Side-chain substitutions in a minibinder against a DUF6950 domain-containing protein

The starting design is a 64-residue, three-helix minibinder that lays its second helix across its target, a DUF6950 domain-containing protein, with its third helix alongside.

Target sequence: MADPDWSHHCGDLWRAHVLAATGRDICDIVGPSPRRARDWVAMMRRLGVRDMAGVIAAVHGLAIDTRRARRGDIVQIGWAIGVCRGELAEFYGGVMVPAKRTERAWQLQTLLHILPFRSNNSLPALH

Starting binder sequence: MIDVSKASKKELYEFLGGEGKIDPIEASVLLWQYVSQNIGKELTPEEIKKDLKRYLKSFKKDVN

A model of the two together, with the target as the first chain:
Amino acid sequence: MADPDWSHHCGDLWRAHVLAATGRDICDIVGPSPRRARDWVAMMRRLGVRDMAGVIAAVHGLAIDTRRARRGDIVQIGWAIGVCRGELAEFYGGVMVPAKRTERAWQLQTLLHILPFRSNNSLPALH
Amino acid sequence: MIDVSKASKKELYEFLGGEGKIDPIEASVLLWQYVSQNIGKELTPEEIKKDLKRYLKSFKKDVN
């Protein structure tokens, strides 16, 4: 088995799906797409969250009952994140799982306001 | 054989050497990456342990 590729993750599915469906890039909300494991850790610490469900909630708000998920909503099984497609949910690599096995969901169309991050246009740190 | 997507946090944590061996946020990142890349696979506990040790080694080099 090859070494882990930290630049390839289930967030790729999530980002591409939201962009295609809504025209919004989740990276404008949670920050640049991580390329290394340290980038993920830094993102979670910056957002004040402890896991991927927290990162998704920073974009889509509170989870909903997965039985209420509609086509296009974001879903979770254990640690994995996917997209509801109806009776099936799609996960990384095109893996299809019965939607009834998903444990959490978030509404696709809920996109929270961009969190305030310090930027180059913010007041610079004083000496 | 274990379906990686159904493994509990506790089960996967034990393969990493138990609580206190890794920061909780770091463990969360490592585990969701492993599970997302292996979703739908059924693996033996021995294979998971080997994989997670390899993931942990790679993770520690990349984080620090």
């Amino acid at each position: 088995m090859a070494d882990p590729d930290w630049s390839h993750h289930c967030g790729d599915l999530w980002r591409a799906h939201v962009l295609a469906a809504t025209g919004r890039d989740i990276c404008d909300i949670v920050g640049p797409s991580p390329r290394r494991a340290r980038d993920w850790v830094a993102m979670m610490r910056r957002l004040g969250v402890r896991d991927m469900a927290g990162v998704i909630a920073a974009v889509h708000g509170l989870a909903i009952d997965t039985r209420r998920a509609r086509r296009g909503d974001i879903v979770q099984i254990g640690w994995a994140i996917g997209v509801c497609r109806g009776e099936l949910a799609e996960f990384y690599g095109g893996v299809m799982v019965p939607a009834k096995r998903t444990e959490r969901a978030w509404q696709l169309q809920t996109l929270l306001h961009i969190l305030p991050f310090r930027s180059n246009n913010s007041l610079p740190a004083l000496h | 054989m274990i379906d990686v997507s159904k493994a509990s946090k506790k089960e996967l944590y034990e393969f990493l050497g138990g609580e206190g061996k890794i920061d909780p946020i770091e463990a969360s990142v490592l585990l969701w990456q492993y599970v997302s890349q292996n979703i739908g696979k059924e693996l033996t506990p021995e294979e998971i342990k080997k994989d997670l040790k390899r993931y942990l080694k790679s993770f520690k080099k990349d984080v620090n």

Along helix 2, binder Ile25 and Val29 rest on target Val41 and Met44, while binder Leu31, Trp32 and Val35 meet target Trp79. Helix 3 covers the target's N-terminal loop, including Pro4 and Trp6, and reaches its Ala37 and Arg38. The structures, and every judgement of whether binding rises, falls or holds, are computed rather than measured. Each step modifies the parent, meaning the best design so far.

1. W32Q/D62Y replaces binder Trp32, which lies against target His9, Cys10, Trp40, Met52 and Trp79, and binder Asp62, which hydrogen-bonds to the target backbone at Ala37 and Arg38. In predicted binding, the variant is essentially unchanged, and the parent stays. Gln32 reaches only target Cys10 and Met52, and Tyr62 keeps just a backbone hydrogen bond to target Arg38. The binder's tryptophan may contribute less than its broad contact suggests.

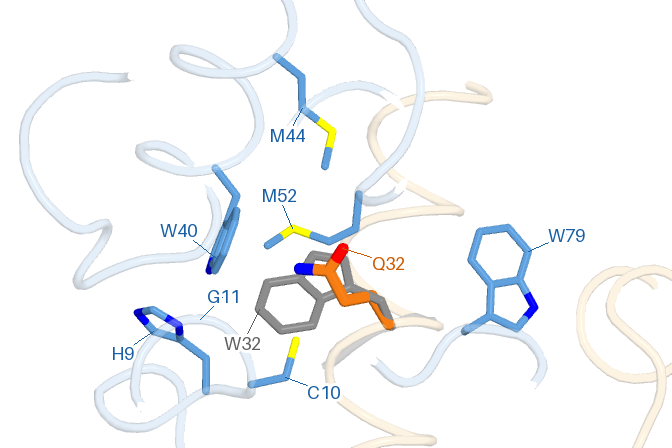
W32Q near target His9, Cys10, Trp40, Met52 and Trp79, with the old side chain gray, the new one orange and target residues blue. In every panel, a dashed line is a polar contact in that particular model; the text goes by what most predictions agree on, which may be fewer bonds.

2. W32S/S58F replaces the same tryptophan and binder Ser58, which touches target Pro4 and hydrogen-bonds to target Trp6. This variant is predicted to bind better and becomes the parent. Ser32 only grazes the target, Phe58 lies against target Asp3 and Pro4, and binder Gln33 gains a hydrogen bond to the target backbone at Cys10. Aromatic rings stack well on proline, and a small residue at 32 may let helix 2 settle, although the two effects cannot be separated here.

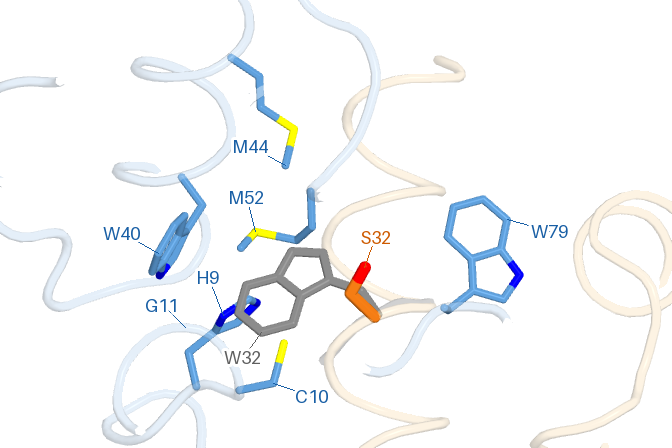
W32S amid target His9, Cys10, Trp40, Met52 and Trp79.

3. L31M/D62E alters binder Leu31, which leans on target Trp79, and binder Asp62, beside target Arg36, Ala37 and Arg38. The pair leaves predicted affinity about as it is and is not kept. Met31 still meets Trp79, while Glu62 retains the bond to the Ala37 backbone and reaches target Trp6. Both substitutions conserve side-chain character, which probably explains the tolerance.

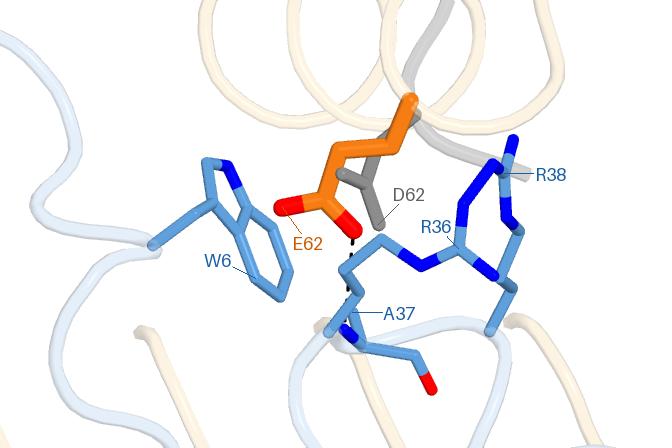
D62E beside target Trp6, Arg36, Ala37 and Arg38.

4. S36A/Q37F changes binder Ser36, which sits on target Cys10, and binder Gln37, which skims target Asp5 and Tyr92. Once these substitutions are made, the modelled interaction is much as in the parent, which is retained. Ala36 keeps the Cys10 contact, and Phe37 meets target His8 and Tyr92. The contacts do not explain why this added packing brings no benefit.

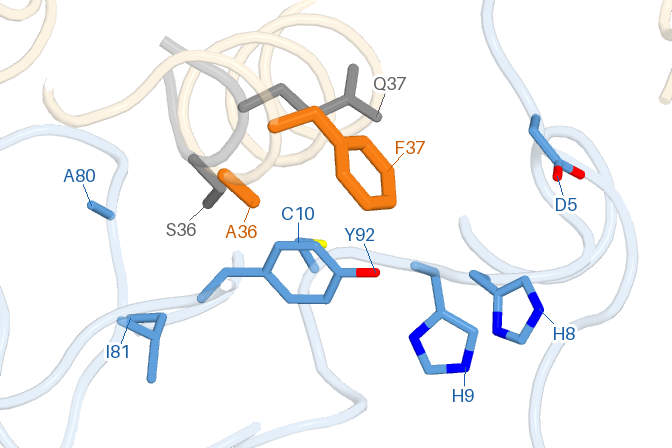
S36A/Q37F near target Asp5, His8, Cys10 and Tyr92.

5. K6D/D51Q replaces binder Lys6, a loop residue close to the similarly charged target Arg101, and binder Asp51, which touches target Met1. Our model suggests that the pair has little effect on recognition, so the parent stays. Asp6 forms a salt bridge with Arg101, and Gln51 still touches Met1. Turning repulsion into attraction may be worth little if water screens these charges.

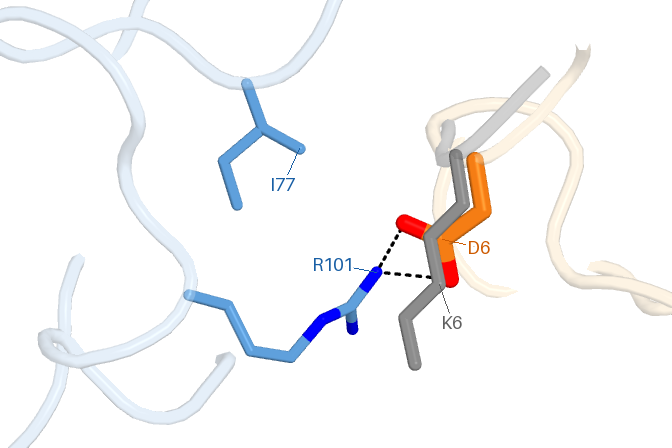
K6D beside target Ile77 and Arg101.

6. D3E/S28F alters binder Asp3, salt-bridged to target Arg101, and binder Ser28, which hydrogen-bonds to the target backbone at Arg50 and fits against target Asp51 and Trp79. Predicted binding is impaired, and the variant is dropped. It cannot be placed reliably on the target, so its contacts are unknown. A phenyl ring cannot make serine's hydrogen bond and may not fit its space, making S28F the likelier cause.

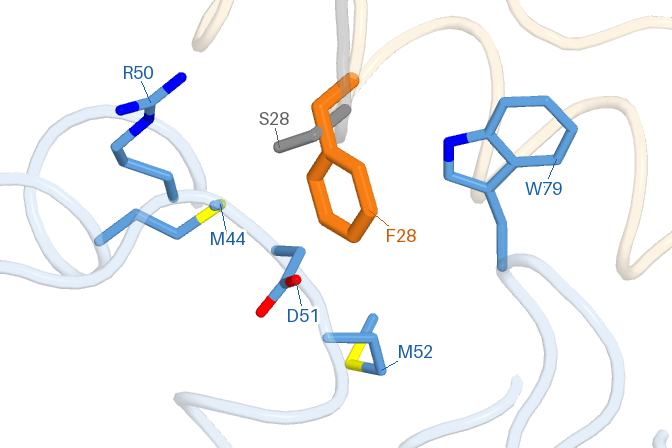
S28F with target Arg50, Asp51 and Trp79.

7. L31R/F58V exchanges binder Leu31, on target Trp79, and binder Phe58, on target Asp3 and Pro4. The result is a variant expected to bind worse, and the parent stands. Arg31 still lies against Trp79, but Val58 reaches only Pro4. Reduced coverage of the target's N-terminal loop is a plausible cause, though the new charge at 31 may contribute.

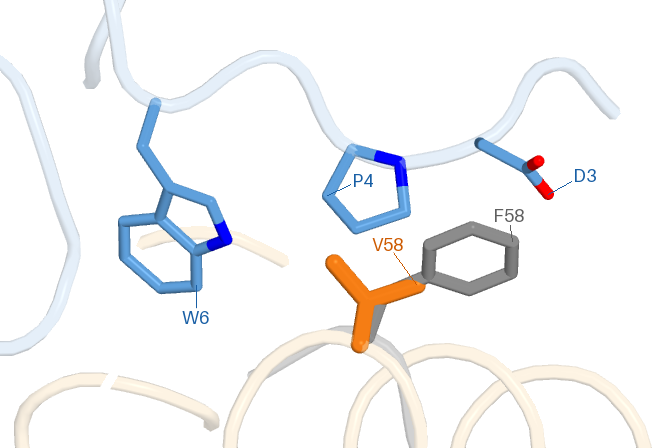
F58V beside target Asp3, Pro4 and Trp6.

8. L30E/F58I changes binder Leu30, in marginal contact with target Trp6, and again binder Phe58 on the target's N-terminal loop. The pair weakens computed affinity and is discarded. Glu30 and Ile58 touch the same target residues as their predecessors, so the contacts offer no explanation. A branched side chain may be a poor substitute for a flat ring, or glutamate may be costly beside a nonpolar surface.

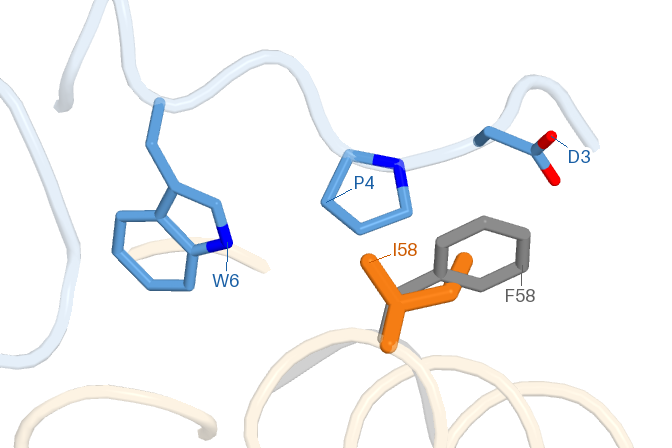
F58I beside target Asp3, Pro4 and Trp6.

9. S32Q/Q33K replaces binder Ser32, which grazes target Cys10, Met52 and Trp79, and binder Gln33, which hydrogen-bonds to the target backbone at Asp5, His8 and Cys10. With both in place, the predicted interaction is roughly preserved, and the parent stays. Gln32 rests on Met52, while Lys33 keeps the bonds to Asp5 and His8. Lysine can apparently stand in for glutamine as a donor to backbone carbonyls.

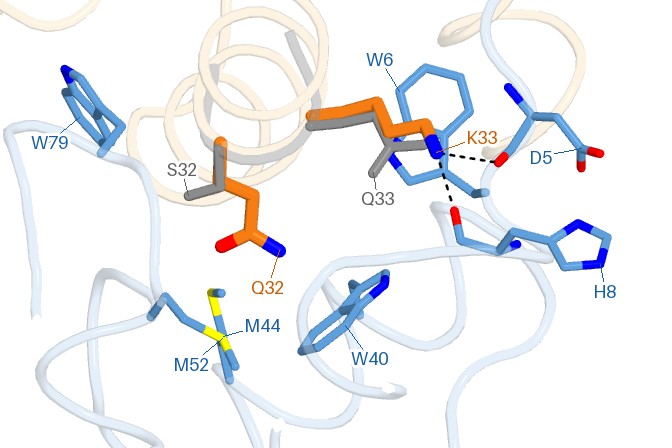
S32Q/Q33K near target Asp5, Trp6, His8, Met52 and Trp79.

10. S5K/K6R alters binder Ser5, hydrogen-bonded to target Arg101, and binder Lys6, which lies against that arginine. The model suggests that recognition is largely unaffected, and neither substitution is kept. Lys5 brings a positive charge near Arg101, and Arg6 makes no lasting contact. As in step 5, charge on this binder loop seems to matter little.

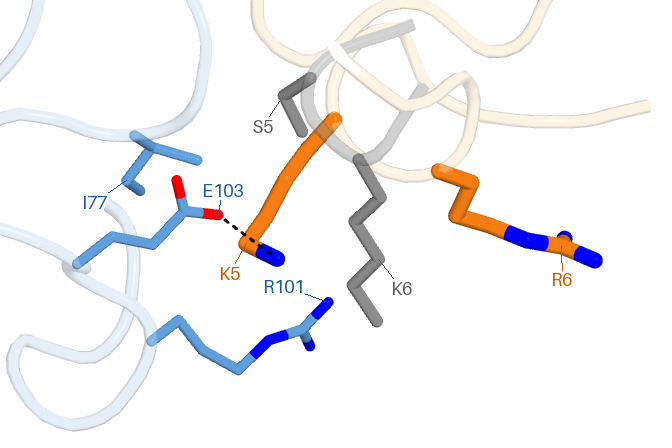
S5K/K6R near target Ile77, Arg101 and Glu103.

11. S28H/D62E changes binder Ser28, bonded to the target backbone at Arg50, and binder Asp62, bonded to it at Ala37 and Arg38. In terms of modelled binding, the variant is impaired, and it is set aside. No dependable bound arrangement emerges. Because D62E is tolerated in step 3, suspicion falls on His28, whose ring may crowd the site.

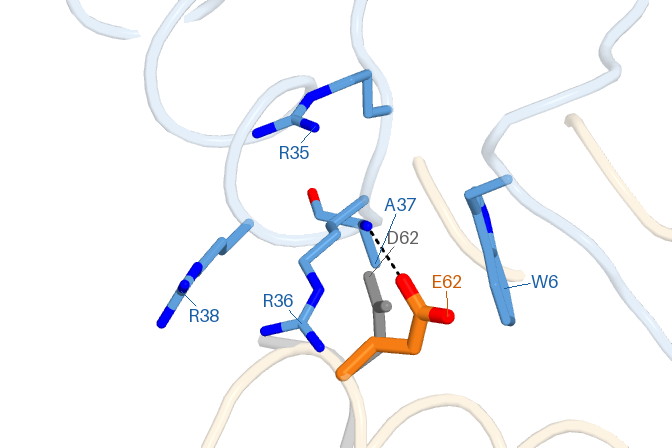
D62E with target Trp6, Arg36, Ala37 and Arg38.

12. D23Q/S28F replaces binder Asp23, salt-bridged to target Arg45, and binder Ser28, beside target Arg50, Asp51 and Trp79. This variant is predicted to bind far worse, and the parent remains. Its position on the target is unresolved. The drop exceeds that of step 6, which shares S28F, suggesting that removing the charge at 23 compounds a poor fit at 28.

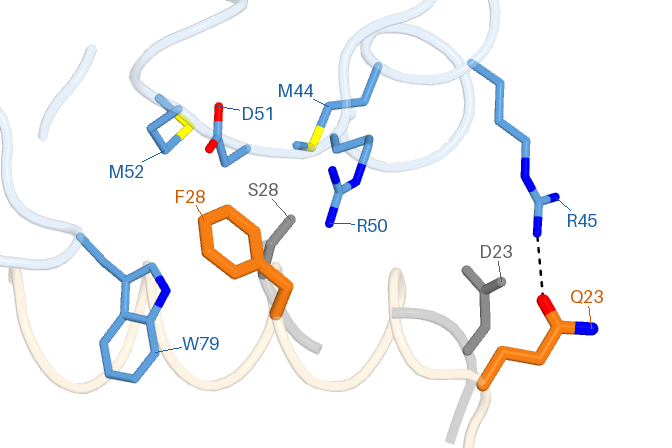
D23Q/S28F with target Arg45, Arg50, Asp51 and Trp79.

13. S28M/Q33I exchanges binder Ser28 and Gln33, which hydrogen-bond to the target backbone at Arg50 and around His8, respectively. The pair lowers predicted affinity and is not retained. The complex is too uncertain for contacts to be assigned. Neither new side chain can donate those bonds, and the result again fits a size limit at 28, although Ile33 may share responsibility.

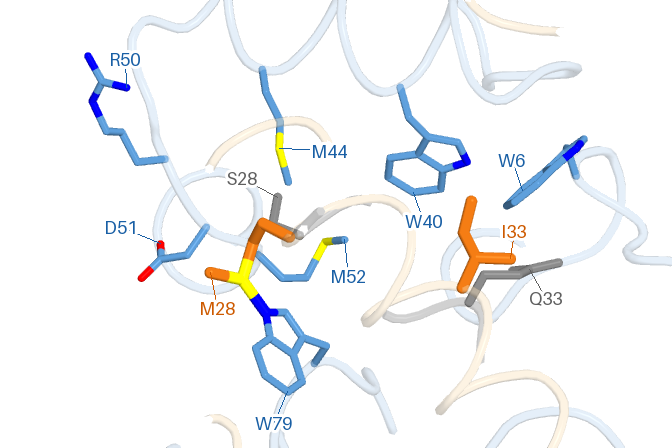
S28M/Q33I with target Trp6, Arg50, Asp51 and Trp79.

14. K9N/R54L alters binder Lys9, which touches target Trp79 near the positive target Arg104, and binder Arg54, which contacts target Met1 and the backbone of target Ala2. Once both are made, the computed interaction holds at about the same level, and the parent stays. Asn9 hydrogen-bonds to Trp79, while Leu54 rests on target Met1 and Pro4. These gains may offset the lost hydrogen bond to Ala2.

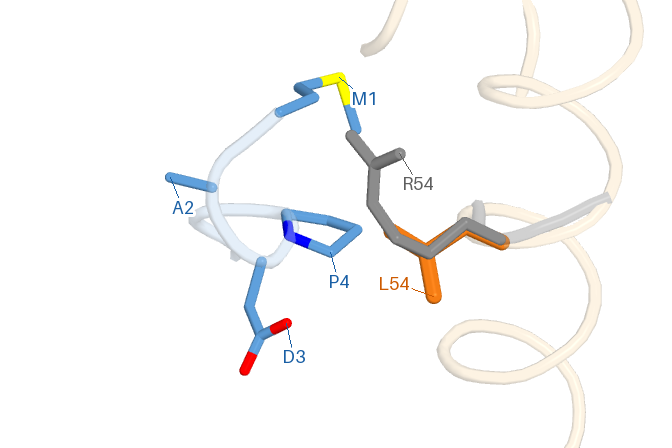
R54L beside target Met1, Ala2, Asp3 and Pro4.

15. V29M/S32W changes binder Val29, seated among target Ala37, Trp40, Val41 and Met44, and binder Ser32, which skims target Cys10, Met52 and Trp79. Our model suggests that the pair hinders recognition, and it is dropped. No trustworthy binding mode is obtained. Since the starting design accommodates Trp32, the difficulty may lie in Met29 or in enlarging two residues a helical turn apart.

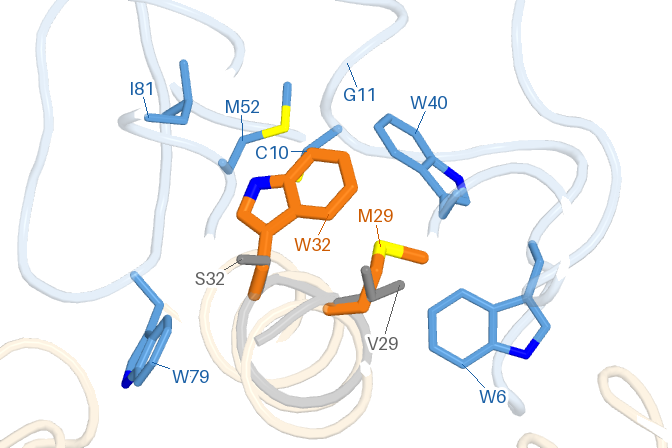
V29M/S32W with target Trp6, Cys10, Trp40, Met52 and Trp79.

16. S5E/Q33T replaces binder Ser5, hydrogen-bonded to target Arg101, and binder Gln33, which lies on target Trp6 and His9 while bonding to the nearby backbone. Predicted binding is improved, and this variant becomes the parent. Glu5 touches target Ile77 and forms a salt bridge with Arg101, while Thr33 rests on Trp6 and hydrogen-bonds to His9. Binder Ser32 and Gln37 gain bonds to the target backbone at Trp79 and Asp5, respectively. The shorter threonine may let its neighbours engage, though Glu5 could also contribute.

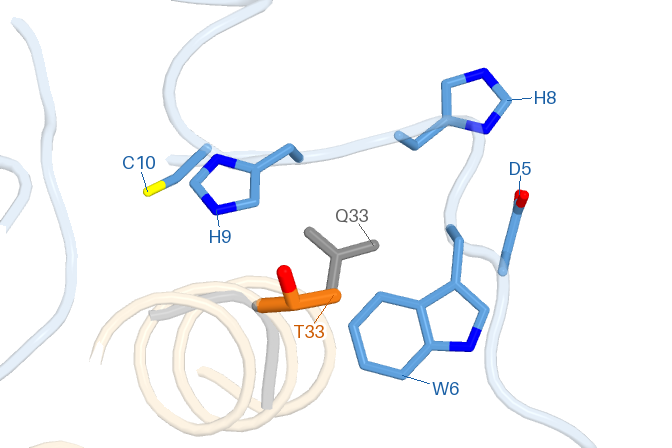
Q33T beside target Asp5, Trp6, His8, His9 and Cys10.

17. K6N/L30V alters binder Lys6, still against target Arg101, and binder Leu30, at the fringe of target Trp6. The resulting variant is expected to bind better and is carried forward. Asn6 hydrogen-bonds to Arg101, while Val30 remains peripheral. Binder Lys9 gains a backbone hydrogen bond to target Trp79, and binder Glu19 a salt bridge with target Arg50. Because removing Lys6 brings no gain in step 5, a subtle reseating of the binder seems likelier than relief of repulsion alone.

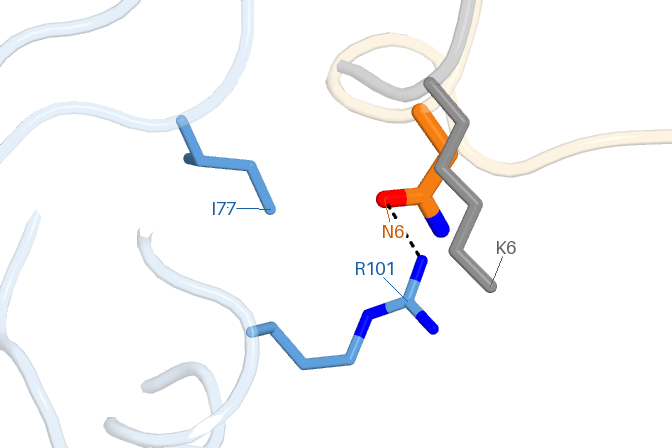
K6N beside target Ile77 and Arg101.

18. T33K/F58S exchanges binder Thr33, on target Trp6, and binder Phe58, on target Asp3 and Pro4. The pair sharply weakens predicted affinity, and the parent stays. Lys33 bonds to the target backbone at Asp5 and His8, and Ser58 to Trp6, but the Lys9 and Glu19 interactions gained in step 17 disappear. The new hydrogen bonds apparently cannot repay the loss of the ring and of those more distant contacts.

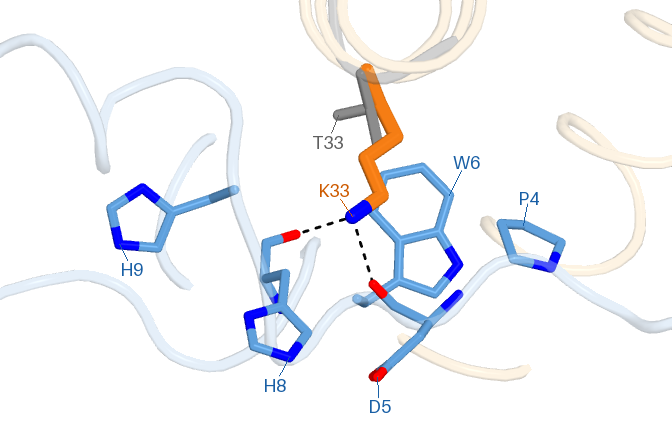
T33K near target Asp5, Trp6, His8 and His9.

19. T33Q/Q37E changes binder Thr33, on target Trp6, and binder Gln37, now hydrogen-bonded to the target backbone at Asp5 and His8. With these substitutions made, the modelled interaction is severely undermined, and the variant is discarded. Gln33 takes over those backbone bonds, Glu37 scarcely meets the target, and the same Lys9 and Glu19 interactions are lost. Glutamate cannot donate to carbonyls and may be repelled by target Asp5, while losing threonine may undo the benefit of step 16.

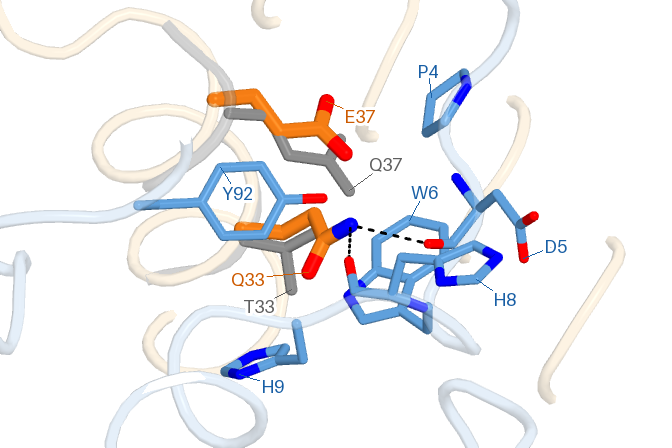
T33Q/Q37E near target Asp5, Trp6, His8 and Tyr92.

The best design overall is that of step 17, carrying S5E/K6N/L30V/W32S/Q33T/S58F. It is predicted to bind far better than the starting design, with a confidently modelled interface.

Final binder sequence: MIDVENASKKELYEFLGGEGKIDPIEASVVLSTYVSQNIGKELTPEEIKKDLKRYLKFFKKDVN

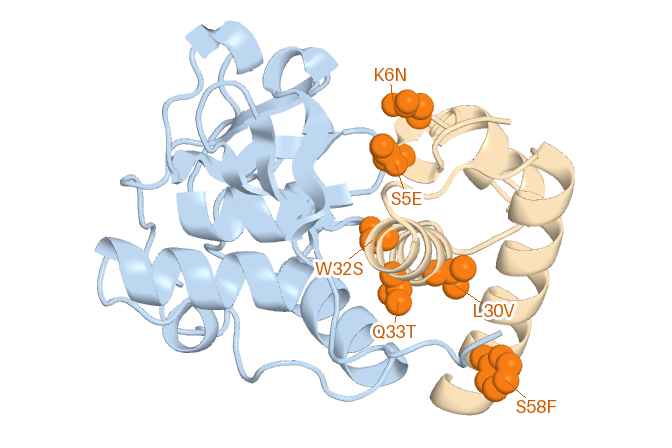
The final complex, with the target pale blue, the binder pale orange and side chains that differ from the start as orange spheres.

The predictions favor a binder whose second helix combines nonpolar packing with small polar residues. Binder Ile25 and Val29 cover the target helix around Met44, binder Leu31 and Val35 meet target Trp79, and binder Ile39, just beyond the helix, reaches target Phe91 and Val95. Serines at 28 and 32 bond to the target backbone, threonine at 33 rests on target Trp6, and glutamine at 37 bonds to the target's N-terminal loop. On helix 3, the favored arrangement sets an aromatic ring at 58 against target Pro4 and another at 59 against target Trp6. Acidic binder residues at 19, 23 and 26 pair with target Arg50 or Arg45, whereas positions 5, 6 and 62 appear more permissive.

Since the substitutions come in pairs, individual preferences remain inferences. With that caveat, the predictions argue against bulky residues at binder position 28, enlarging 29 and 32 together, and giving up the ring at 58. More tentatively, they disfavor a long side chain at 33, an acid at 30 or 37, and loss of the negative charge at 23.